The target is a dehydrogenase from Tepidibacillus, possibly just one domain of it. The site spans helical residues, many of them aromatic, and loops that mix hydrophobic and charged side chains.

Target sequence: MQNHVSQNKQAKVEIYLTLAEFFKFPTEDFYQDVMNGTVDQLLVEMAKEANYTKPTVQLKGRFPNFSEMKQTYMRCFMGVIKPYAPPIESVYKVWTTDPTAGLSIAKSKGYLFGDAALHIRHLFEQFHLEIPDDYAKMPDHLTLLLEFLAFLIKETSEEHVNQFVADHLDWLEDFKQELLKVNDSSFYIDVTDIIISFINNEKRP

The binder is an antibody Fv, with its heavy chain (HC) and light chain (LC) each numbered sequentially. Every structure and every effect on binding here is computed, not measured. The starting design has no reliable modelled pose.

Starting design: VH: EVQLVESGGNLVQPGGSLRLSCEVSGFEDDNYIMSWVRQAPGQGLEWLSIIVDETVFGYAESVKDRFTISRPDSKNTLYLQMNSLRAEDTGTYFCARGIGKAILWMDVWGQGTTVTVSS VL: DIQMTQSPSSLSASVGDRVTITCQASQDLGVEVNWYQQKPGKAPKLLIYGADFLYTGVSSKFSGSGSGTHFTLTISSLQPEDIATYYCQQDDNGPYSFGGGTKVEIK

Computed backbone of the complex, before any changes:
Amino acid sequence: MQNHVSQNKQAKVEIYLTLAEFFKFPTEDFYQDVMNGTVDQLLVEMAKEANYTKPTVQLKGRFPNFSEMKQTYMRCFMGVIKPYAPPIESVYKVWTTDPTAGLSIAKSKGYLFGDAALHIRHLFEQFHLEIPDDYAKMPDHLTLLLEFLAFLIKETSEEHVNQFVADHLDWLEDFKQELLKVNDSSFYIDVTDIIISFINNEKRP
Amino acid sequence: EVQLVESGGNLVQPGGSLRLSCEVSGFEDDNYIMSWVRQAPGQGLEWLSIIVDETVFGYAESVKDRFTISRPDSKNTLYLQMNSLRAEDTGTYFCARGIGKAILWMDVWGQGTTVTVSS
Amino acid sequence: DIQMTQSPSSLSASVGDRVTITCQASQDLGVEVNWYQQKPGKAPKLLIYGADFLYTGVSSKFSGSGSGTHFTLTISSLQPEDIATYYCQQDDNGPYSFGGGTKVEIK
């Protein structure tokens, strides 16, 4: 019983740390792990250990070389050539829900550093965690959200995990819709579908 | 701590070629966006080109097909190869670093190198 | 290409004056506008990004506002060290065009 529960939490932690790697700029080591099927096998095995609904994971062999994975990442996420889909929560939400805010962008979508970003910064402070310098202007980047989810699974209650998913991972369908506009984005569409499938297991029934 | 130093500016004749270099020091991981920007004497700023990692993402129309940005082997040196130079290419050439995964802005600039195209 | 029309092209003001510079875009940019200061003989320096966010280490005398097609840079109390040319830049779509600049001088 206790050993099974500990392995269950460890499997979930491994899942979300692995999924977070997809939203960092690709490394050659990660590319090799994706291409040789190591990531596919890990996600399927850890989903079973986590007692998650069995995912469809077919990420193996999807790029002819490392340069193509890097170019696909840049085309999807880096905002150099439109269309692109920044993996940042605030972009997909109204900037603030504060009815007293006087800023011109307060009720608009598409901006950085809205309410979601401020809440994540506050949560990190509450847990005595530092926001990495690379994320100072985007603490609500999907990489950081998934890494923080793994931390919450390990260190807090199921209720806190469920609330975090509801509050901060509720925008991934909108993200997917923007990503669909990007040419040759099917790899990252499939990664996004895997994430949506897994976090659905962490929602209240 | 990121510093950018341009070099290679010189006096050249019309139709000539010149290669500018930008040495990057204090480079941090994930700083993959670099640009060239020029400024003619007494004029405003003109964006010329952008490179992400080793991939060129664009050129200003005024220099397209004559200028080539490159960053071979992801080294700490950015190049601008300028061919078929014209008098209107005279100016100060800056390299600049862009950081921002969703917004492109140039937060670190070099001091510039001066190109004069004159007969 | 996105056209960035900056006004005025030059201005002269007294020490302590509030100075406002405007930038008009040919299409909706959301908040994807940056402001730079360039002192004579120096490289440009980033002041404001994302229309109204102050870059690290920049004096709070500078502020930005606007969205869509109309953007402003404000200097709350002009001082001699603020003599410079100021540029807006859009980063919505390449080519990432600059405004024509506003040269600020002291009377």
């Amino acid at each position: 019983m206790q050993n099974h529960v500990s392995q269950n939490k460890q499997a979930k932690v491994e899942i979300y740390l692995t999924l977070a790697e997809f939203f960092k700029f690709p490394t050659e080591d990660f590319y090799q792990d994706v291409m040789n099927g190591t990531v596919d096998q890990l996600l399927v095995e850890m989903a079973k250990e986590a007692n998650y609904t069995k995912p469809t994971v077919q990420l193996k062999g999807r790029f002819p070389n490392f340069s193509e994975m890097k170019q696909t990442y840049m085309r999807c996420f880096m905002g150099v050539i439109k269309p692109y889909a920044p993996p940042i929560e605030s972009v997909y939400k109204v900037w603030t829900t504060d009815p007293t805010a006087g800023l011109s962008i307060a009720k608009s979508k598409g901006y950085l550093f809205g309410d979601a970003a401020l809440h994540i910064r506050h949560l990190f402070e509450q847990f005595h965690l530092e926001i990495p310098d690379d994320y100072a202007k985007m603490p609500d980047h999907l990489t950081l959200l998934l890494e923080f989810l793994a931390f919450l699974i390990k260190e807090t209650s199921e209720e806190h995990v469920n609330q975090f998913v509801a509050d901060h991972l509720d925008w991934l369908e909108d993200f997917k819709q923007e990503l669909l506009k990007v040419n040759d984005s099917s790899f990252y569409i499939d990664v996004t579908d895997i994430i949506i499938s897994f976090i659905n297991n962490e929602k209240r029934p | 701590e990121v510093q950018l130093v341009e070099s290679g500016g010189n006096l050249v004749q019309p139709g000539g070629s010149l290669r500018l270099s930008c040495e990057v020091s204090g480079f941090e991981d994930d700083n993959y966006i670099m640009s060239w920007v020029r400024q003619a004497p007494g004029q405003g700023l003109e964006w010329l080109s952008i490179i992400v990692d080793e991939t060129v993402f664009g050129y200003a129309e005024s220099v397209k097909d004559r200028f080539t940005i490159s960053r071979p082997d992801s080294k700490n040196t950015l190049y601008l190869q300028m061919n078929s130079l014209r008098a209107e290419d005279t100016g100060t050439y800056f390299c600049a670093r862009g950081i921002g995964k969703a917004i492109l802005w140039m937060d670190v600039w070099g001091q510039g190198t001066t190109v004069t195209v004159s007969s | 290409d996105i056209q960035m029309t900056q006004s005025p092209s030059s201005l002269s003001a007294s020490v302590g004056d509030r100075v406002t510079i405007t930038c008009q875009a040919s299409q909706d940019l959301g908040v994807e506008v940056n402001w730079y200061q360039q002192k004579p003989g120096k490289a440009p320096k980033l002041l404001i990004y994302g229309a109204d966010f102050l870059y690290t280490g920049v004096s709070s005398k500078f502020s930005g506002s606007g969205s869509g097609t109309h953007f402003t840079l404000t200097i709350s109390s002009l001082q001699p060290e603020d003599i410079a040319t100021y540029y807006c830049q859009q980063d919505d779509n390449g080519p990432y065009s600059f405004g024509g600049g506003t040269k600020v001088e002291i009377k």

## Candidate 1

HC K101I + LC F53I brings a predicted gain in complex formation. A defined pose appears, with HC I101 in CDR-H3 against target M138 and H141, and LC I53 in CDR-L2 against target Y111. Isoleucine plausibly suits this largely nonpolar patch of target better than a charged lysine at HC 101, though neither change is tested alone. This becomes the running best.

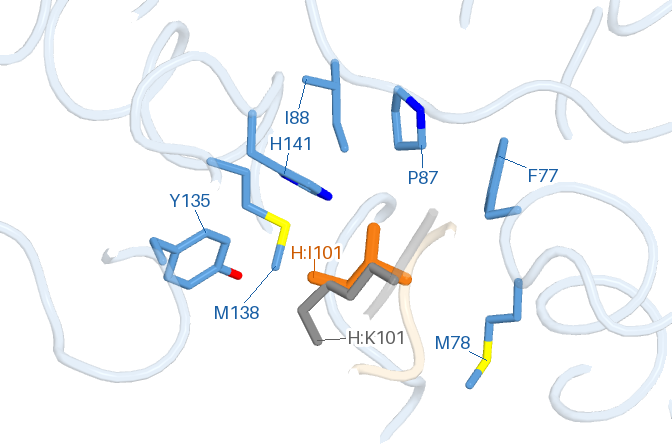
HC K101I near target M138 and H141, with the old side chain gray, the new one orange and target residues blue. Throughout, dashed lines are the polar contacts of just the one model drawn; the text follows the consensus of the predictions, so the two can differ.

## Candidate 2

HC V52L + HC T55Q + HC F57L + LC I53G is, in short, predicted to be far worse. No credible pose survives. In the running best, CDR-H2 covers a hydrophobic patch: HC V52 meets target M74 and M78, HC F57 meets target M74, V80 and I81, and HC T55 grazes the edge. Reshaping all three may spoil the fit, while glycine at LC 53 removes the side chain that meets target Y111.

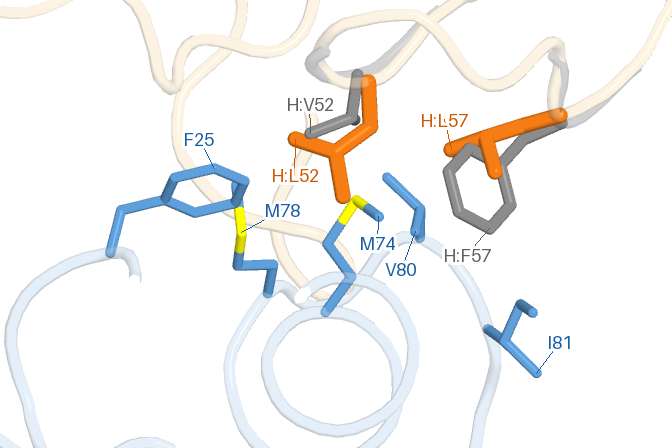
HC F57L and HC V52L, overlaid on the earlier pose, near target M74, M78, V80 and I81.

## Candidate 3

With HC D29F + LC G30D + LC I53K + LC Y55E, the modelled grip tightens greatly. LC K53 trades target Y111 for W95, L112 and F113, and hydrogen-bonds to the L112 backbone. LC E55 turns simple packing on target K137 into a salt bridge. HC F29 makes no lasting contact but removes a negative charge near target D134, and LC D30 only brushes target Y111.

Elsewhere, HC Y32 gains a hydrogen bond to target D134, and HC W105 and LC Y49 settle against target K137. Better charge matching is a reasonable explanation, and all four changes carry forward.

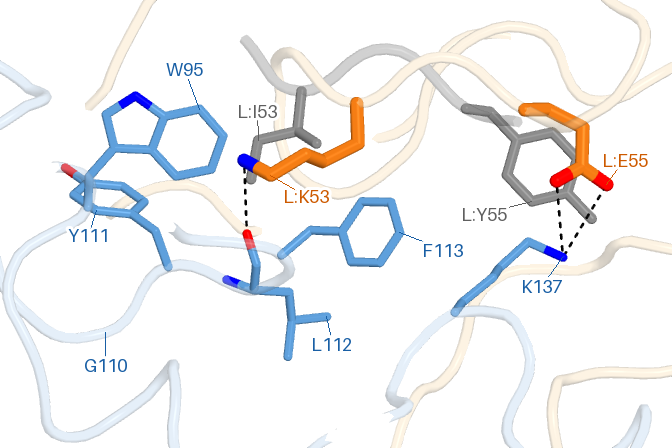
LC I53K and LC Y55E near target W95, L112, F113 and K137.

## Candidate 4

HC G100L + HC A102I is expected to leave the binder about as able to bind. Both small CDR-H3 residues only skim the target. HC L100 now reaches target F25 and M78, and HC I102 reaches target I88, K109, L112 and M138, while HC N31 loses target F25. The contacts do not explain why the extra packing buys nothing. The running best stands.

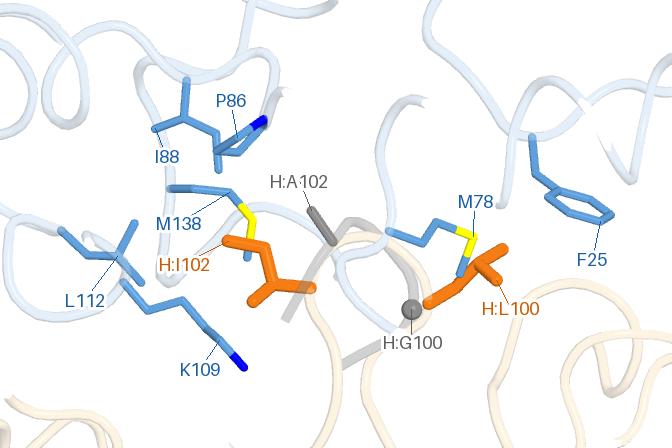
HC A102I and HC G100L among target F25, M78, I88, L112 and M138.

## Candidate 5

HC D53S + LC D92S is likely a major setback. The model no longer places the binder with confidence. Serine can neither replace the salt bridge from HC D53 to target K70 nor the one from LC D92, in CDR-L3, to target K82. The effects of the two losses cannot yet be separated.

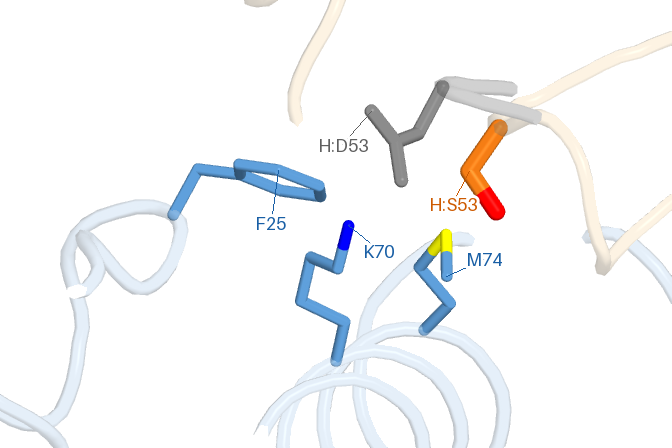
HC D53S beside target F25, K70 and M74.

## Candidate 6

For HC T55L + LC Y96F, the prediction is a large loss in complex formation. Again there is no dependable pose. LC Y96 hydrogen-bonds to the backbone of target V80, which phenylalanine, lacking the hydroxyl, cannot do. HC T55 lies lightly against target Q71 and M74, where leucine may fit poorly. Either change could be responsible.

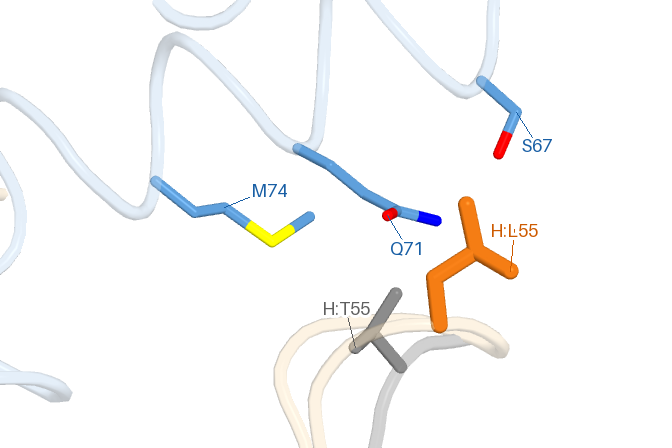
HC T55L, overlaid on the earlier pose, near target S67, Q71 and M74.

## Candidate 7

In a word, HC I101V + LC D92N is predicted to be neutral. HC V101 keeps target M138 and H141, and exchanges Y135 for P87. LC N92 gives up the salt bridge and hardly reaches target K82. That bridge therefore looks dispensable, which points tentatively to HC D53S in candidate 5. Neither change is kept.

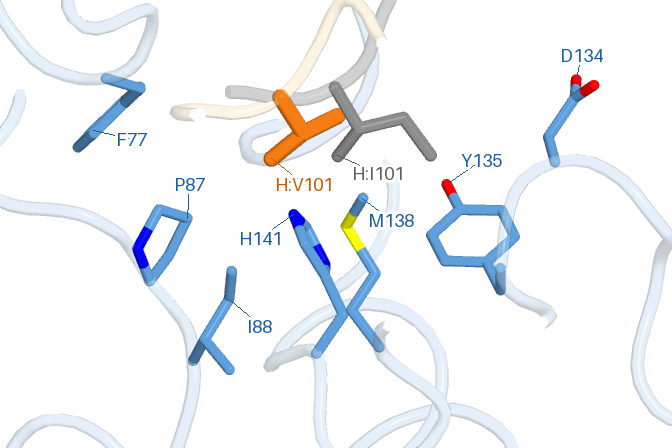
HC I101V near target P87, Y135, M138 and H141.

## Candidate 8

The computed grip of HC D53Y + LC Y96R loosens. HC Y53 still lies against target F25 and K70, but a hydrogen bond replaces the salt bridge. LC R96 bonds to the backbone of target G79 as well as V80, so a backbone bond from this position does not guarantee a good result. The lost charge pair may be the cost, as may an arginine beside a hydrophobic stretch.

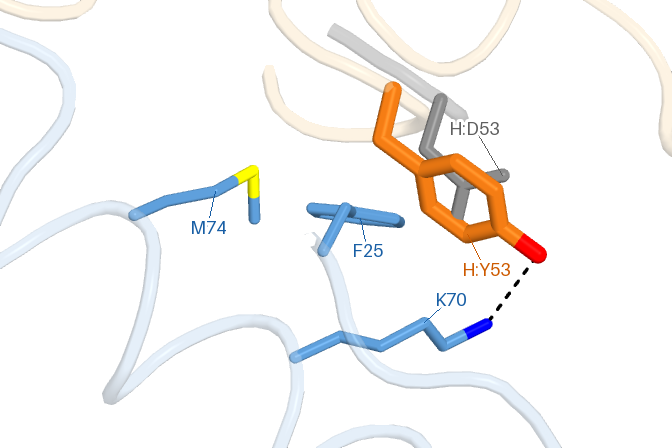
HC D53Y beside target F25, K70 and M74.

## Candidate 9

HC N31V + LC D92Y is expected to bind about as well as the running best. HC V31 in CDR-H1 rests on target F25, just as the asparagine does. LC Y92 replaces the salt bridge to target K82 with packing and a hydrogen bond from its own backbone. This again suggests that LC 92 need not be acidic. The running best is unchanged.

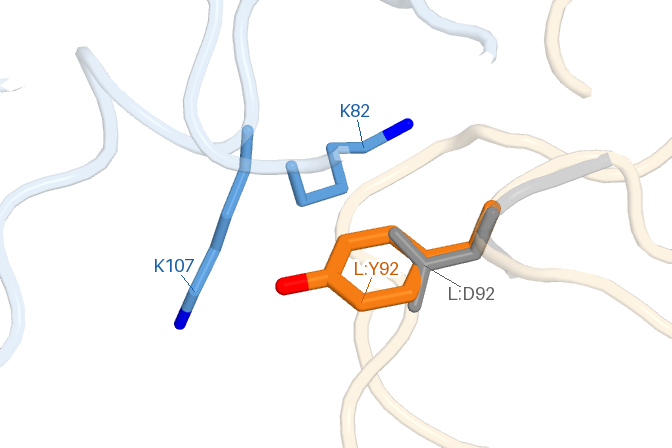
LC D92Y near target K82 and K107.

## Candidate 10

HC D53Y + HC A102M + LC V31L + LC D52F is likely a severe setback. Hydrophobic contact grows: HC M102 lies against target M78, Y84, P86 and I88, LC L31 adds target I105 to Y111, and the previously idle LC 52 reaches target W95 and I105. However, HC Y53 has neither a salt bridge nor a hydrogen bond to target K70. The added bulk apparently fails to compensate, and may itself strain the fit.

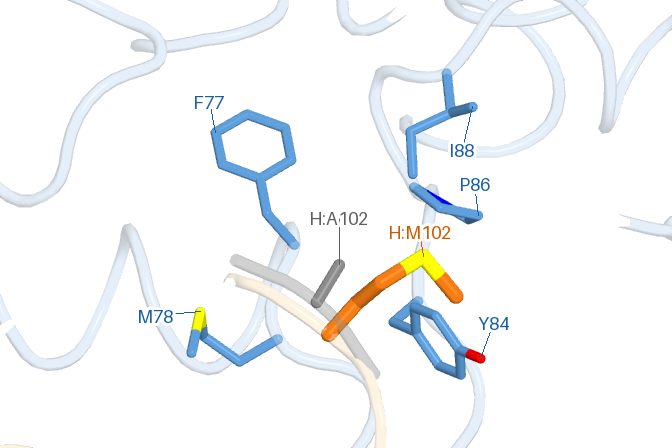
HC A102M near target M78, Y84, P86 and I88.

## Candidate 11

HC I99L + HC I101K + HC A102I + LC Y49D gives a steep predicted loss in complex formation. The pose becomes uncertain. Lysine returns to the position facing target Y135, M138 and H141, as in the starting design, making it a natural suspect. But HC I99 and framework residue LC Y49 both support target K137, and both are replaced too.

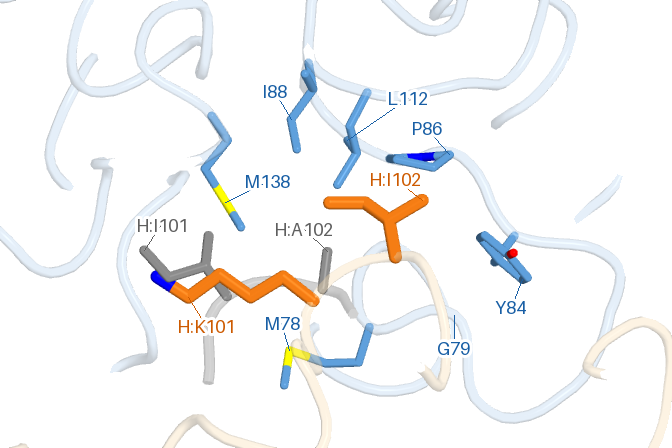
HC I101K and HC A102I near target M78, I88, L112 and M138.

## Candidate 12

The computed verdict on HC N31Q + LC K53L is much worse. No convincing pose emerges. HC N31 touches target F25, but valine there is tolerated, so suspicion leans toward LC K53L. Lysine lays its carbon chain along target W95, L112 and F113 and can donate a hydrogen bond to the L112 backbone. Leucine offers only packing.

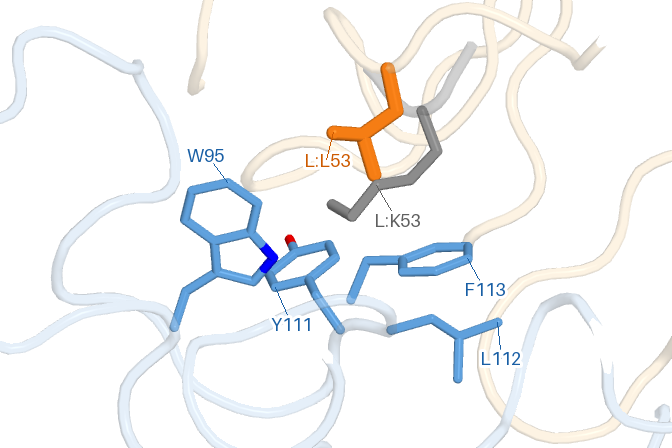
LC K53L near target W95, Y111, L112 and F113.

## Candidate 13

With LC Y49N + LC Y96H, the predicted grip weakens. LC N49 loses the tyrosine's contact with target K137, and LC H96 only grazes target V80, without the backbone hydrogen bond. HC D53 also loses packing on target K70. Both shorter side chains seem to lack the reach of tyrosine.

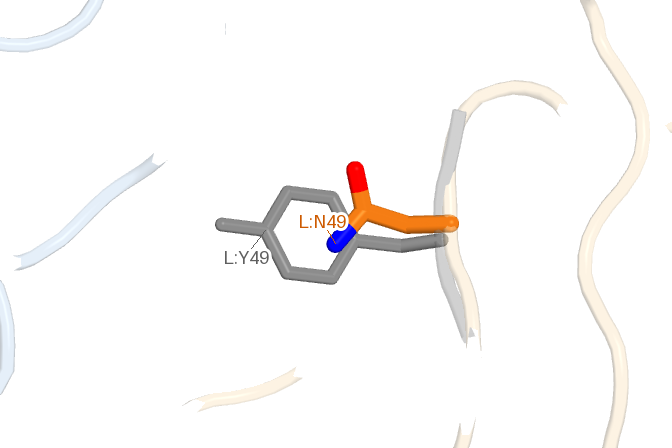
LC Y49N, with the old binder overlaid on the new pose and no target residue near enough to draw.

## Candidate 14

HC N31G + HC I99Y is predicted to leave the binder better able to bind. HC I99 only packs against target K137. HC Y99 keeps that contact, adds target M138, and hydrogen-bonds to the backbone of target D133, D134, A136 and K137, while HC I101 lets go of M138. HC G31 sits lightly near target F25, and HC D30 takes over the packing there. The tyrosine's bonds to the loop are the likelier cause, though not isolated. Both changes enter the running best.

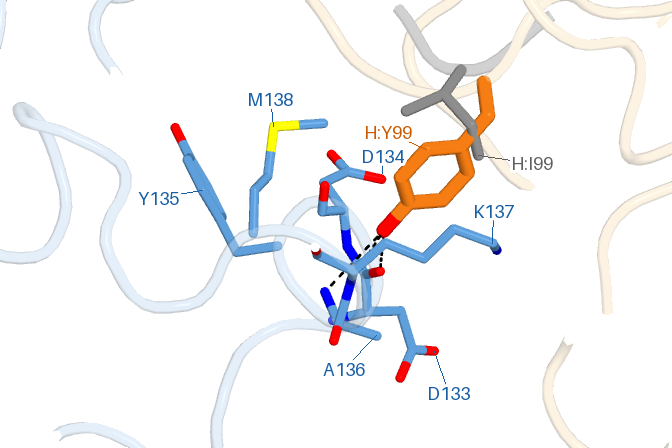
HC I99Y beside the target loop from D133 to M138.

## Candidate 15

HC D30Y + HC I33V + HC D53W + LC K53F is likely a setback. HC Y30 keeps target F25, but HC V33 largely withdraws from target M78 and V80. HC W53 spreads over target F25, P26, K70 and M74 without a salt bridge, though HC E54 now forms one to K70. LC F53 leaves target L112 and F113 for K107, G110 and Y111. The pose shifts, and HC Y99 loses its bonds to target D133 and A136, suggesting that the changes pull the binder out of register.

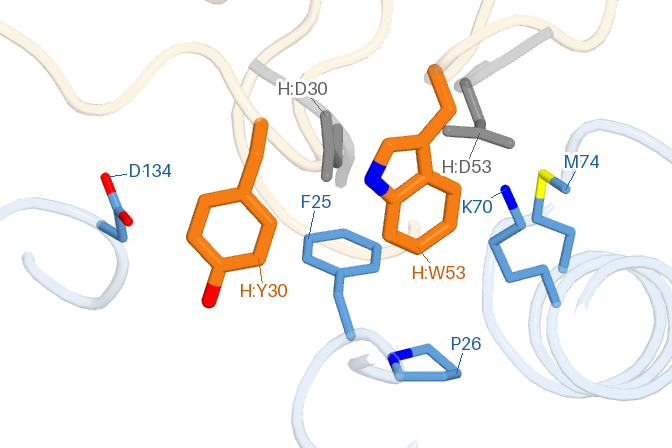
HC D53W and HC D30Y near target F25, P26, K70 and M74.

## The best design

Candidate 14 is the best overall, with a confidently modelled interface and predicted binding far better than the start. It carries HC D29F + HC N31G + HC I99Y + HC K101I + LC G30D + LC F53K + LC Y55E.

Final design: VH: EVQLVESGGNLVQPGGSLRLSCEVSGFEFDGYIMSWVRQAPGQGLEWLSIIVDETVFGYAESVKDRFTISRPDSKNTLYLQMNSLRAEDTGTYFCARGYGIAILWMDVWGQGTTVTVSS VL: DIQMTQSPSSLSASVGDRVTITCQASQDLDVEVNWYQQKPGKAPKLLIYGADKLETGVSSKFSGSGSGTHFTLTISSLQPEDIATYYCQQDDNGPYSFGGGTKVEIK

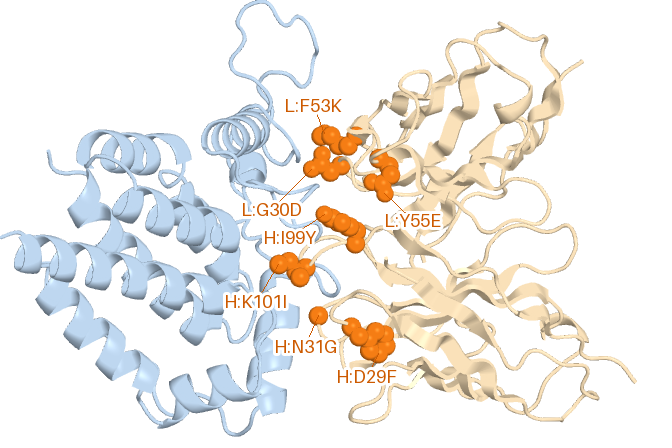
The whole final complex, with the target pale blue, the binder pale orange and side chains that differ from the start as orange spheres.

## What this target wants

The predictions favor hydrophobic cover for target M74, M78, V80 and I81, supplied by HC I33, I50, V52 and F57, and a branched nonpolar residue at HC 101. At the target's D133–M138 loop they favor tyrosines at HC 99 and HC 32 for hydrogen bonding, with HC W105 and LC Y49 packing on target K137 and LC E55 pairing with its charge.

They also favor aspartate at HC 53 for target K70, and lysine at LC 53 for packing and a backbone bond at target L112. LC E32 and LC D92 pair with target K82, although LC 92 also accepts asparagine or tyrosine.

The models argue against lysine at HC 101, an acid at HC 29 near target D134, and bulk at HC 102 added just for contact. Every candidate replacing HC D53, HC T55, LC Y49, LC K53 or LC Y96 is predicted to bind worse. Since changes always come in groups, these preferences for individual positions remain inferences.